A minibinder against a fungal peptidase A2 domain

A phenylalanine, set just after a proline where a loop runs into a strand, was the most distinctive residue of this site. Around it lay isoleucines, a histidine and several polar loop residues. The target was a peptidase A2 domain-containing protein from Rhizophagus irregularis, and the binder was a helical miniprotein of 81 residues.

Target sequence: MPDDSDVKSKDLYEKVSEILNVKYLSDTTQELDEVNGILYGYSNRFFGVMTMNINDKIKNLIFLIDTGSPKTYITKEVLDSCLPNITNTYNPFSVILNKRHIAVNVSPVGSTFSDLNILGTDYMSVYRAKLDADFKQKILVLNLSLVIETKSNHSIFE

Starting binder sequence: SEVERELERMSEEALGDPNASKSRLIQVAFQVVQAFPELSNYADIPDPLEVLRRLEAMSSAELRAYIRRLLARLRERMRRQ

This is the structural model for those sequences.
């Protein structure tokens, strides 16, 4: 089955950024809470604006919201912008997306979605996401809960 | 290896910055644990998200102490090569 993705990294910088009124991969000091987005292209793919905090840098990003993906991914381009000189991309990275911790993977080189950040069901499940998509207006909101208080302080030095 | 030196540098930089955020400390600890699970108590936890939750439960002071321990173990591993 051909996977005719009609959105590439270039579109994140240009068309999708313009519609969402955000400058893709720009620095910001304000982290977002909920995800606001659009249905874009012939496939009505779901794209939302998020902020990512990694290495004490906060960037505006655009994610493909993909309920068919069990894992969350960032592109190599995004990783390089935030963590220069990282050579090991086989292991996941700890980031904060919209004020919420998640382990993200780096999109494999040559994959169909290597140009796109993908928000997967790992994130959506943990944060009890509710997706409200309007196919007429081509807008969406992904509502998220906050992280539950962490109480465990089990010693790892025993 | 190149990965070991990279992780050593990240750990040293975070520990050397008294103002490093908790999220940066979590990130450093997480990177070491994911690359070399045998250095941690989380080797038997296959879900990275569960490992992350356990690191989130630690205070910044606890994370710093843990990173120092991970760094010492990483250096010992590097010396044996």
């Amino acid at each position: 089955m051909p996977d005719d993705s009609d959105v590439k990294s270039k579109d994140l910088y240009e068309k999708v950024s313009e519609i969402l009124n955000v400058k893709y991969l720009s620095d910001t000091t304000q982290e977002l809470d909920e995800v606001n987005g659009i249905l874009y292209g012939y496939s009505n793919r779901f794209f939302g604006v998020m902020t990512m905090n990694i290495n004490d840098k906060i960037k505006n990003l655009i994610f493909l919201i993909d309920t068919g993906s069990p894992k969350t991914y960032i592109t190599k381009e995004v990783l390089d912008s935030c963590l220069p000189n990282i050579t090991n991309t086989y292991n996941p990275f700890s980031v904060i997306l919209n004020k919420r911790h998640i382990a993200v993977n780096v999109s494999p080189v040559g994959s169909t979605f290597s140009d796109l950040n993908i928000l997967g069901t790992d994130y959506m499940s943990v944060y009890r996401a509710k997706l409200d998509a309007d196919f007429k207006q081509k807008i969406l909101v992904l509502n998220l809960s906050l992280v539950i208080e962490t109480k465990s302080n089990h010693s790892i030095f025993e | 290896s190149e990965v070991e030196r990279e992780l050593e540098r990240m750990s040293e930089e975070a520990l050397g910055d008294p103002n490093a955020s908790k999220s940066r400390l979590i990130q450093v600890a997480f990177q070491v644990v994911q690359a070399f699970p045998e250095l941690s108590n989380y080797a038997d936890i296959p879900d990275p998200l569960e490992v992350l939750r356990r690191l989130e439960a630690m205070s910044s002071a606890e994370l710093r102490a843990y990173i120092r321990r991970l760094l010492a173990r990483l250096r010992e591993r590097m010396r044996r090569q």

All structures and binding effects described here were predicted by computation, and none should be taken as an experimental finding. Each step made one or more substitutions in the template, meaning the best design so far, and compared the variant with it. Substitutions always refer to the binder.

Step 1. Glu2→Leu + Arg24→Lys + Glu56→Pro altered three helices, whose original side chains rested against the target's Thr87, Asp56 and His101, respectively. The predicted change in binding was a large decrease. The variant could not be placed on the target with confidence, and the starting design remained the template. Proline lacks the amide hydrogen that a helix needs and may have distorted the third helix, although its effect was not isolated.

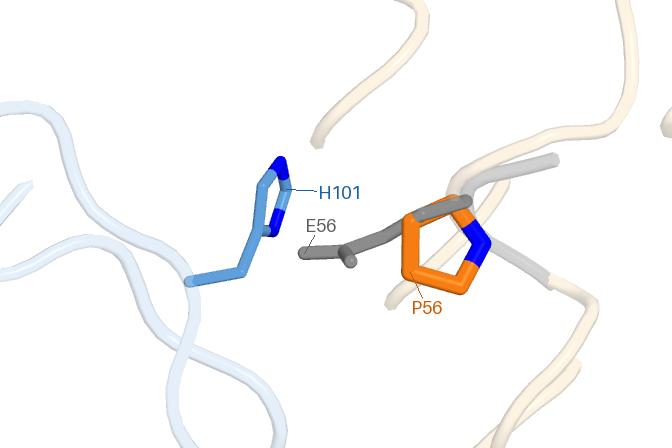
Glu56→Pro near the target's His101, with the variant laid onto the earlier design's pose, the old side chain in gray, the new one in orange and target residues in blue. Here and below, any dashes link polar atoms that lie close in one sampled model; the text counts only contacts that most of the models share.

Step 2. Glu6→Lys reversed a charge in the first helix, where the glutamate packed against the target's Ile86 and hydrogen-bonded to the side chain and backbone of Thr87. The prediction classed the substitution as affinity-reducing. No reliable pose emerged, and it was dropped. A lysine side chain cannot accept hydrogen bonds as a carboxylate does, which probably weakened the hold on this loop.

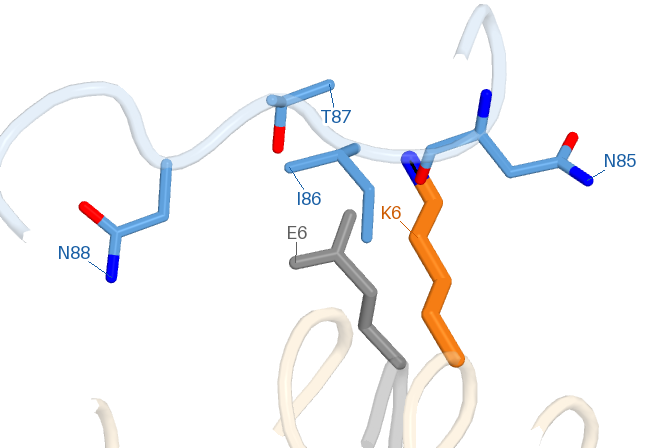
Glu6→Lys beside target residues Asn85, Ile86, Thr87 and Asn88.

Step 3. In Glu2→Gln + Asn41→Leu + Glu62→Lys, only Glu2 had a steady partner on the target, Thr87. Benchmarked against the template, the variant ranked lower for predicted binding. Its position on the target was uncertain, so contacts offered no explanation, and it was set aside.

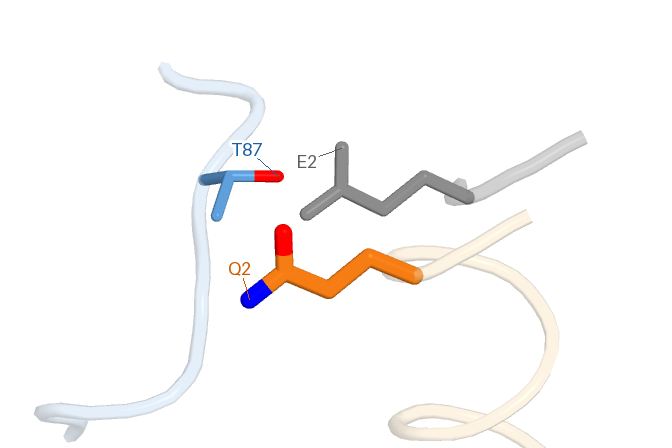
Glu2→Gln next to the target's Thr87.

Step 4. Gln34→Ala + Leu49→Asn + Glu62→Gln replaced a glutamine lying against the target's Asn91 and Pro92, a leucine against its Ile102, and a glutamate with no lasting contact. With these substitutions, the binder was expected to bind more avidly, and all three entered the template. Ala34 kept the backbone hydrogen bond to Asn91, Asn49 formed one to the backbone of Ala103, and Gln62 stayed clear of the target. The binder's Pro48 exchanged Pro92 for Ala103, while its Arg24 lost its packing on Asp56. A short amide is well suited to pairing with exposed strand backbone, but the gain could not be assigned to any one substitution.

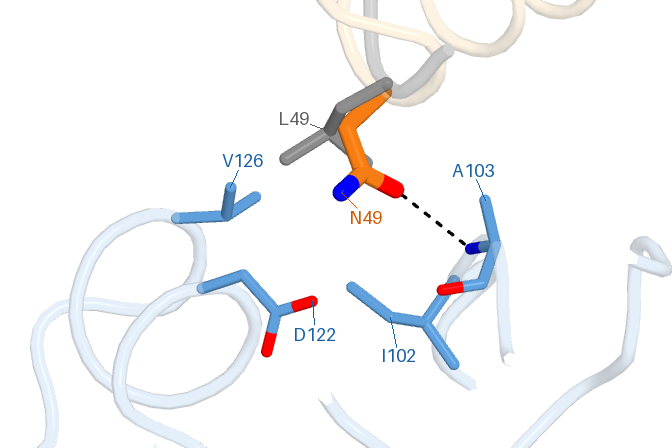
Leu49→Asn among target residues Ile102, Ala103, Asp122 and Val126.

Step 5. Phe30→Tyr + Ala35→Val + Asn41→Gln included the ring that sat against the target's Pro92, Phe93, Ser94 and Ala103; Ala35 only grazed Asn91, and Asn41 grazed Phe157. In this binder, the combination was predicted to reduce binding, and it was not kept. Tyr30 had the same neighbors, Val35 packed against Asn91, and Gln41 found no steady partner. The added hydroxyl may have fitted poorly in a largely nonpolar patch, or the branched valine may have strained its helix.

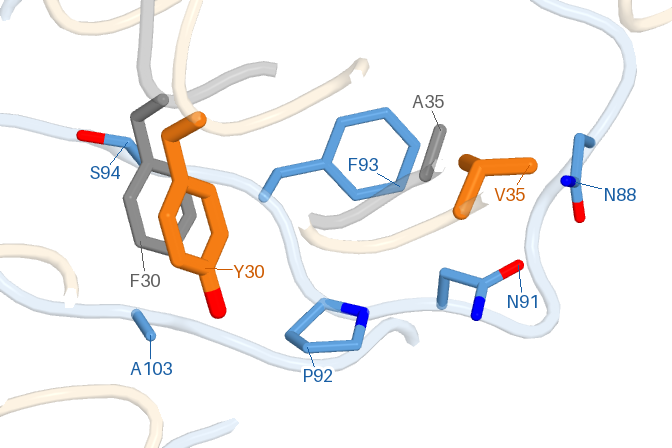
Phe30→Tyr + Ala35→Val with target residues Asn91, Pro92, Phe93, Ser94 and Ala103.

Step 6. Gln27→Thr + Gln31→Phe + Tyr42→Leu removed two interface amides and a loop tyrosine. On the target, Gln27 packed against Ile54 and Ser94 and hydrogen-bonded to the backbone of Asn53, Asn55 and Ser94; Gln31 lay on Phe93 and also bonded to the Ser94 backbone; Tyr42 touched Ile156. The computed change in binding was a decrease, so the template stood. Thr27 scarcely reached Ser94, Phe31 packed against Leu83 and Phe93, and Leu42 retained Ile156. New contacts elsewhere apparently did not make up for a poorly filled position 27 and lost backbone hydrogen bonds, including that from the binder's Ala34 to Asn91.

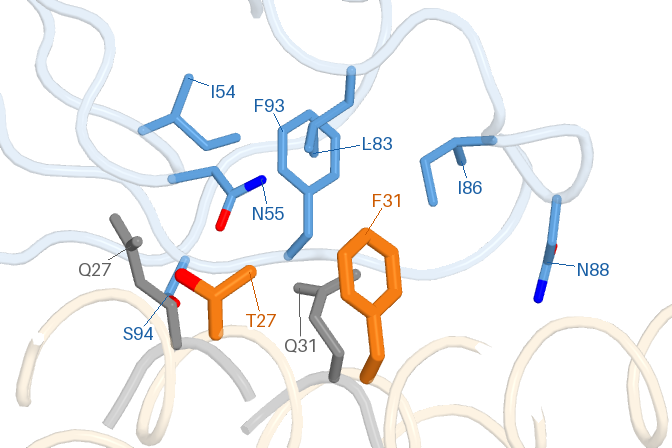
Gln27→Thr + Gln31→Phe facing target residues Ile54, Asn55, Leu83, Phe93 and Ser94.

Step 7. Phe30→Trp + Ala34→Tyr + Ala35→Ser changed the ring against the target's Pro92, Phe93, Ser94 and Ala103, the alanine whose backbone bonded to Asn91, and its neighbor, which brushed Asn91. The variant was classified as strongly affinity-reducing in the model and was discarded. Trp30 and Ser35 kept their predecessors' partners, while Tyr34 packed against Asn91 and Pro92 without the hydrogen bond. Two enlarged side chains a helical turn apart plausibly crowded the surface around Pro92.

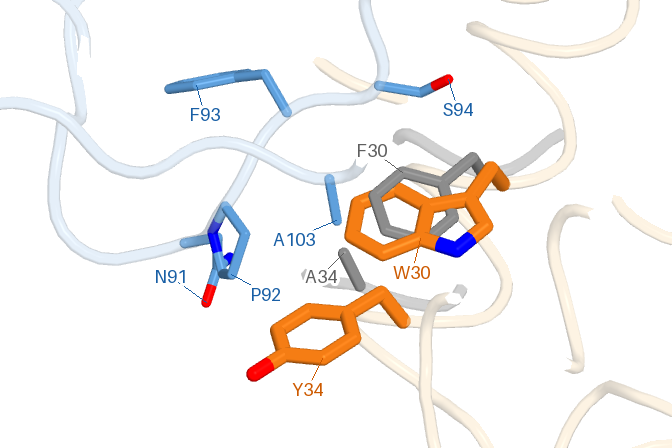
Phe30→Trp + Ala34→Tyr against target residues Asn91, Pro92, Phe93, Ser94 and Ala103.

Step 8. Leu52→Tyr replaced a third-helix side chain nestled against the target's Ser94, His101 and Ile102. Compared with the template, the variant ranked far lower for predicted binding. It had no dependable pose, and leucine was retained. The space probably suited a compact aliphatic group and could not take a long, rigid ring with a polar tip.

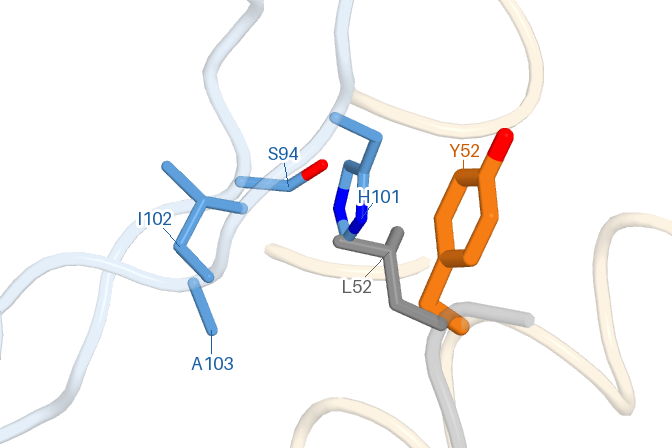
Leu52→Tyr beside target residues Ser94, His101, Ile102 and Ala103.

Step 9. Asn49→Tyr + Arg53→His + Glu56→Asp ran along the third helix, where Asn49 bonded to the target's Ala103 backbone, Arg53 skimmed Val126 and Glu56 rested on His101. The prediction was that this binder would hold the target less avidly, and it went no further. Tyr49 packed against Ile102, Asp122 and Val126 and hydrogen-bonded to Asp122; His53 brushed Ile148, and Asp56 stayed on His101. The backbone bond may have been worth more than the tyrosine's broader contact, though the other substitutions could have contributed.

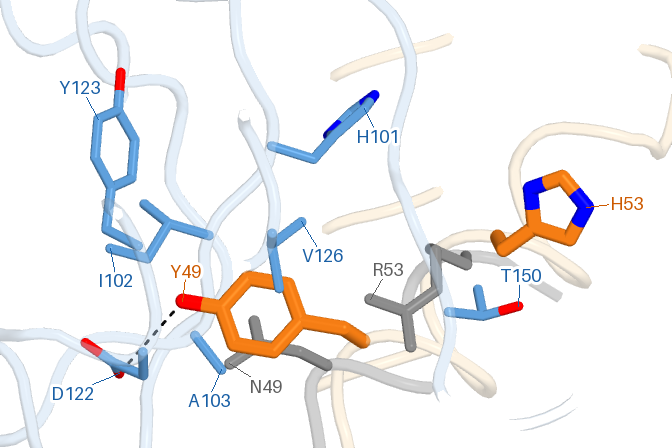
Asn49→Tyr + Arg53→His near target residues His101, Ile102, Ala103, Asp122 and Val126.

Step 10. Ala34→Lys lengthened the residue whose backbone hydrogen-bonded to the target's Asn91. In this binder, the substitution reduced predicted binding, so alanine stayed. Lys34 packed against Pro92, but the hydrogen bond disappeared. Since glutamine had kept that bond, length alone was an incomplete explanation, although alanine seemed the easiest fit against this loop.

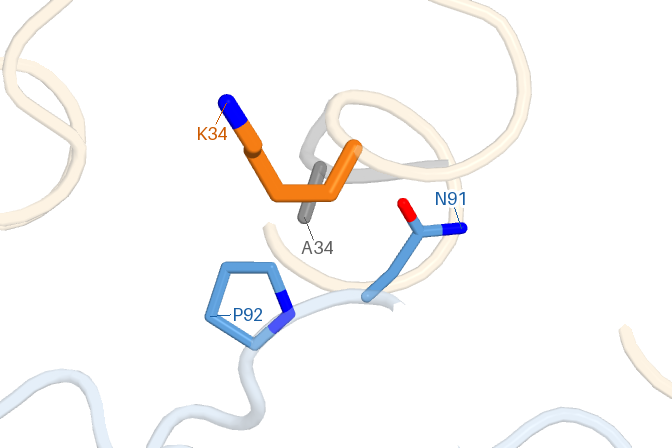
Ala34→Lys next to the target's Asn91 and Pro92.

Step 11. Gln27→Phe put an aromatic ring in place of the amide that packed against the target's Ile54 and Ser94 and bonded to nearby backbone. The modelled change in binding was an increase, and the variant became the template. Phe27 packed against Ile54, Asn55, Leu83 and Ser94, and the binder's Ser23 gained a hydrogen bond to Asp56. Covering the nonpolar surface between Ile54 and Leu83 apparently outweighed the lost hydrogen bonds. The short threonine of step 6 had supplied neither kind of interaction.

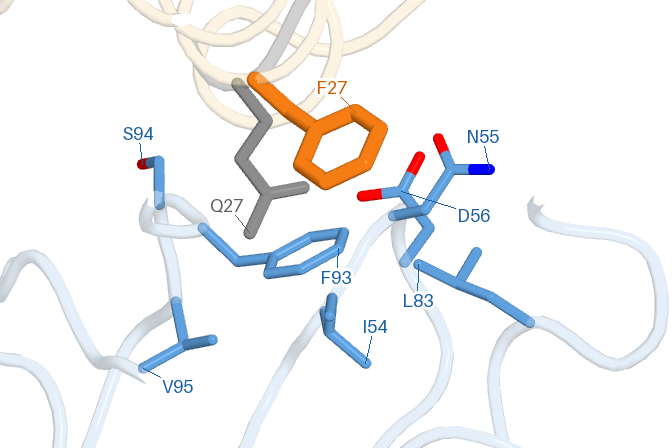
Gln27→Phe among target residues Ile54, Asn55, Leu83, Phe93 and Ser94.

Step 12. Arg54→Ser shortened a third-helix residue that had no persistent target contact. The prediction placed it in the affinity-neutral class, and it was not adopted. Ser54 lightly touched the target's Ser152 and Ile156, while the binder's Tyr42 and Tyr66 met Ile156 and its Arg69 bonded to the Glu158 backbone. These contacts near the target's C-terminus seemed to add little.

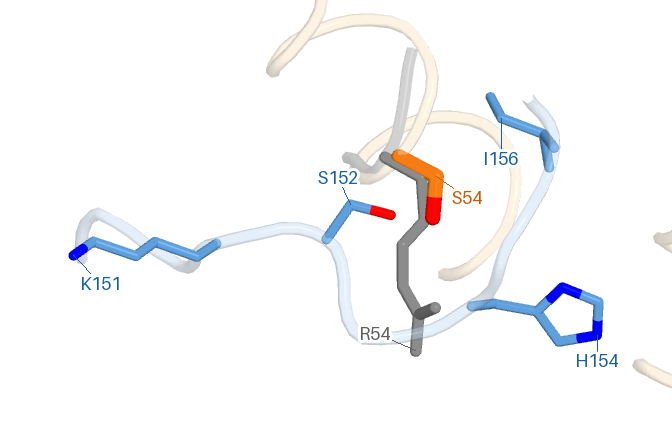
Arg54→Ser near target residues Lys151, Ser152, His154 and Ile156.

Step 13. Of the residues changed in Ser23→Gly + Ala43→Pro + Arg69→Leu, only Ser23 engaged the target, through its hydrogen bond to Asp56. Set against the template, the variant ranked lower for computed binding and was left behind. None of the new residues made a steady contact. Glycine removed the hydroxyl and may have loosened the second helix, but effects of the other two on the fold could not be excluded.

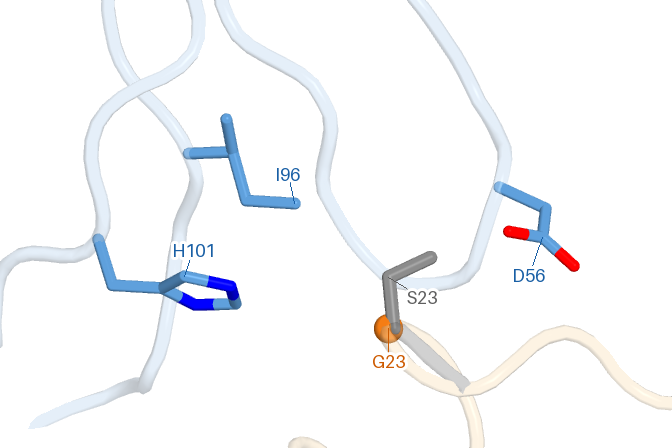
Ser23→Gly with target residues Asp56, Ile96 and His101.

Step 14. Asn41→Ser + Tyr42→Phe + Glu56→Ala changed two loop residues then free of steady contacts and the glutamate on the target's His101. The resulting binder was expected to bind about as before, and the template was unchanged. Ser41 and Phe42 remained disengaged, Ala56 only brushed His101, and the binder's Phe27 picked up Phe93. The carboxylate at position 56 therefore appeared dispensable.

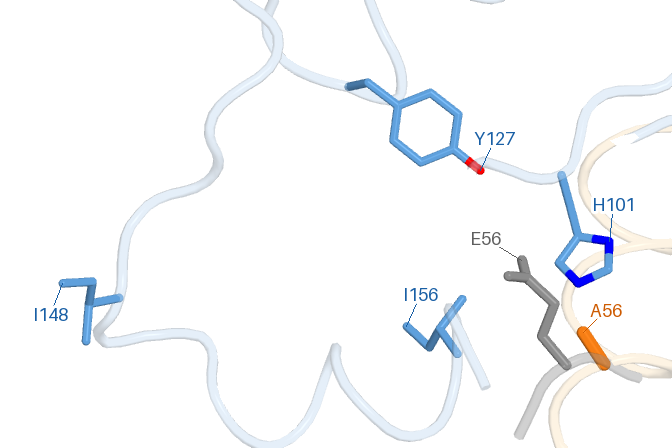
Glu56→Ala near target residues His101, Tyr127, Ile148 and Ile156.

Step 15. Ile26→Arg introduced a charge where the isoleucine packed against the target's His101. In this binder, the substitution was predicted to reduce binding sharply, and it was rejected. Arg26 both packed against and hydrogen-bonded to His101, and the binder's Glu56 also bonded to that histidine. Phe27 reached Phe93, but Ser23 lost its bond to Asp56. The cost of confining a long, charged side chain in the interface probably exceeded the value of the new interactions.

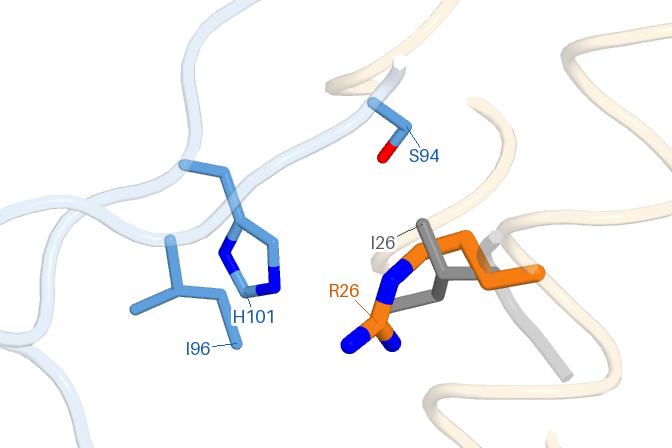
Ile26→Arg beside target residues Ser94, Ile96 and His101.

Step 16. Arg24→Tyr + Asn49→Phe + Arg53→Phe placed rings at three polar positions. Arg24 had grazed the target's Asn55 and Asp56, Asn49 had packed against Ile102 and bonded to the Ala103 backbone, and Arg53 had grazed Val126. The predicted change in binding was a large decrease, and none was retained. Tyr24 lay against Asn55 and Phe49 against Ile102, Asp122 and Val126, while Phe53 made only glancing contacts. The bond to Ala103 vanished, as did the contacts of the binder's Glu2, Ser23 and Ile26, suggesting that the added bulk disturbed the wider interface.

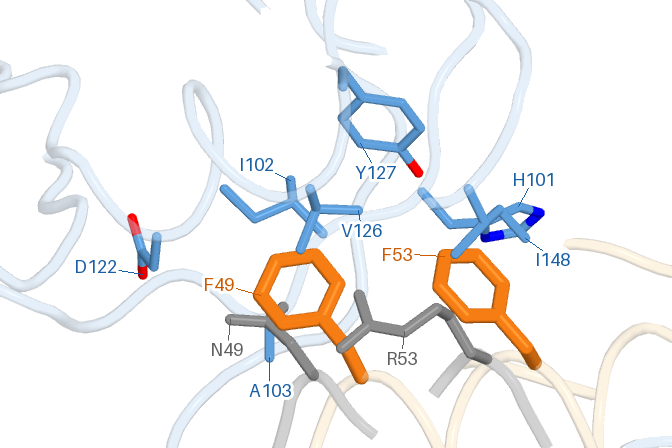
Asn49→Phe + Arg53→Phe among target residues His101, Ile102, Ala103, Asp122, Val126 and Tyr127.

The best design was the template from step 11, carrying Gln27→Phe + Gln34→Ala + Leu49→Asn + Glu62→Gln. It ranked far above the starting design for predicted binding, and its interface was modelled with confidence.

Final binder sequence: SEVERELERMSEEALGDPNASKSRLIFVAFQVVAAFPELSNYADIPDPNEVLRRLEAMSSAQLRAYIRRLLARLRERMRRQ

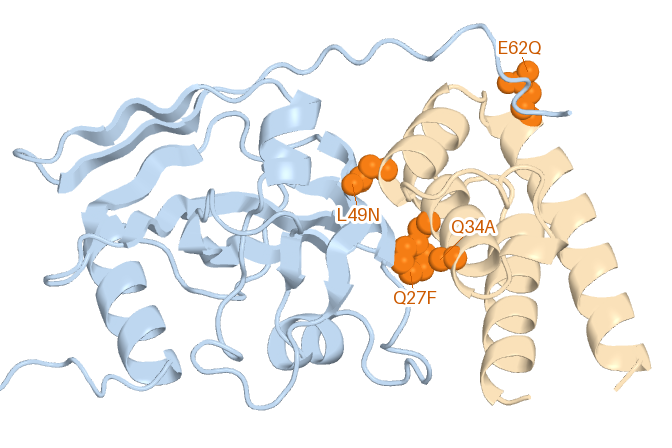
The final complex, with the target in pale blue, the binder in pale orange and the side chains that differ from the start as orange spheres.

For this target, the predictions favored a closely fitted nonpolar center on the binder's second and third helices. It comprised phenylalanine at 27 against the target's Ile54 and Leu83, phenylalanine at 30 against Pro92 and Phe93, isoleucine at 26 against His101, and leucine at 52 against His101 and Ile102, with a small alanine at 34 beside Pro92.

Around that center they favored neutral polar side chains: asparagine at 49 and glutamine at 31 for the target's backbone at Ala103 and Ser94, and serine at 23 for Asp56. Support for these, and for Phe30, came from combined substitutions. Glutamate at 6 was preferred to lysine, although it made no steady contact in the final model, and positions 54 and 56 seemed to tolerate small residues.

The predictions argued against positive charge at 26 or 34 and tyrosine at 52 and, less directly, against larger rings at 30, aromatics at 34, 49 or 53, and proline at 56. Extra contacts alone were a poor guide to predicted affinity, and the clearest single gain came from matching a nonpolar ring to a nonpolar patch.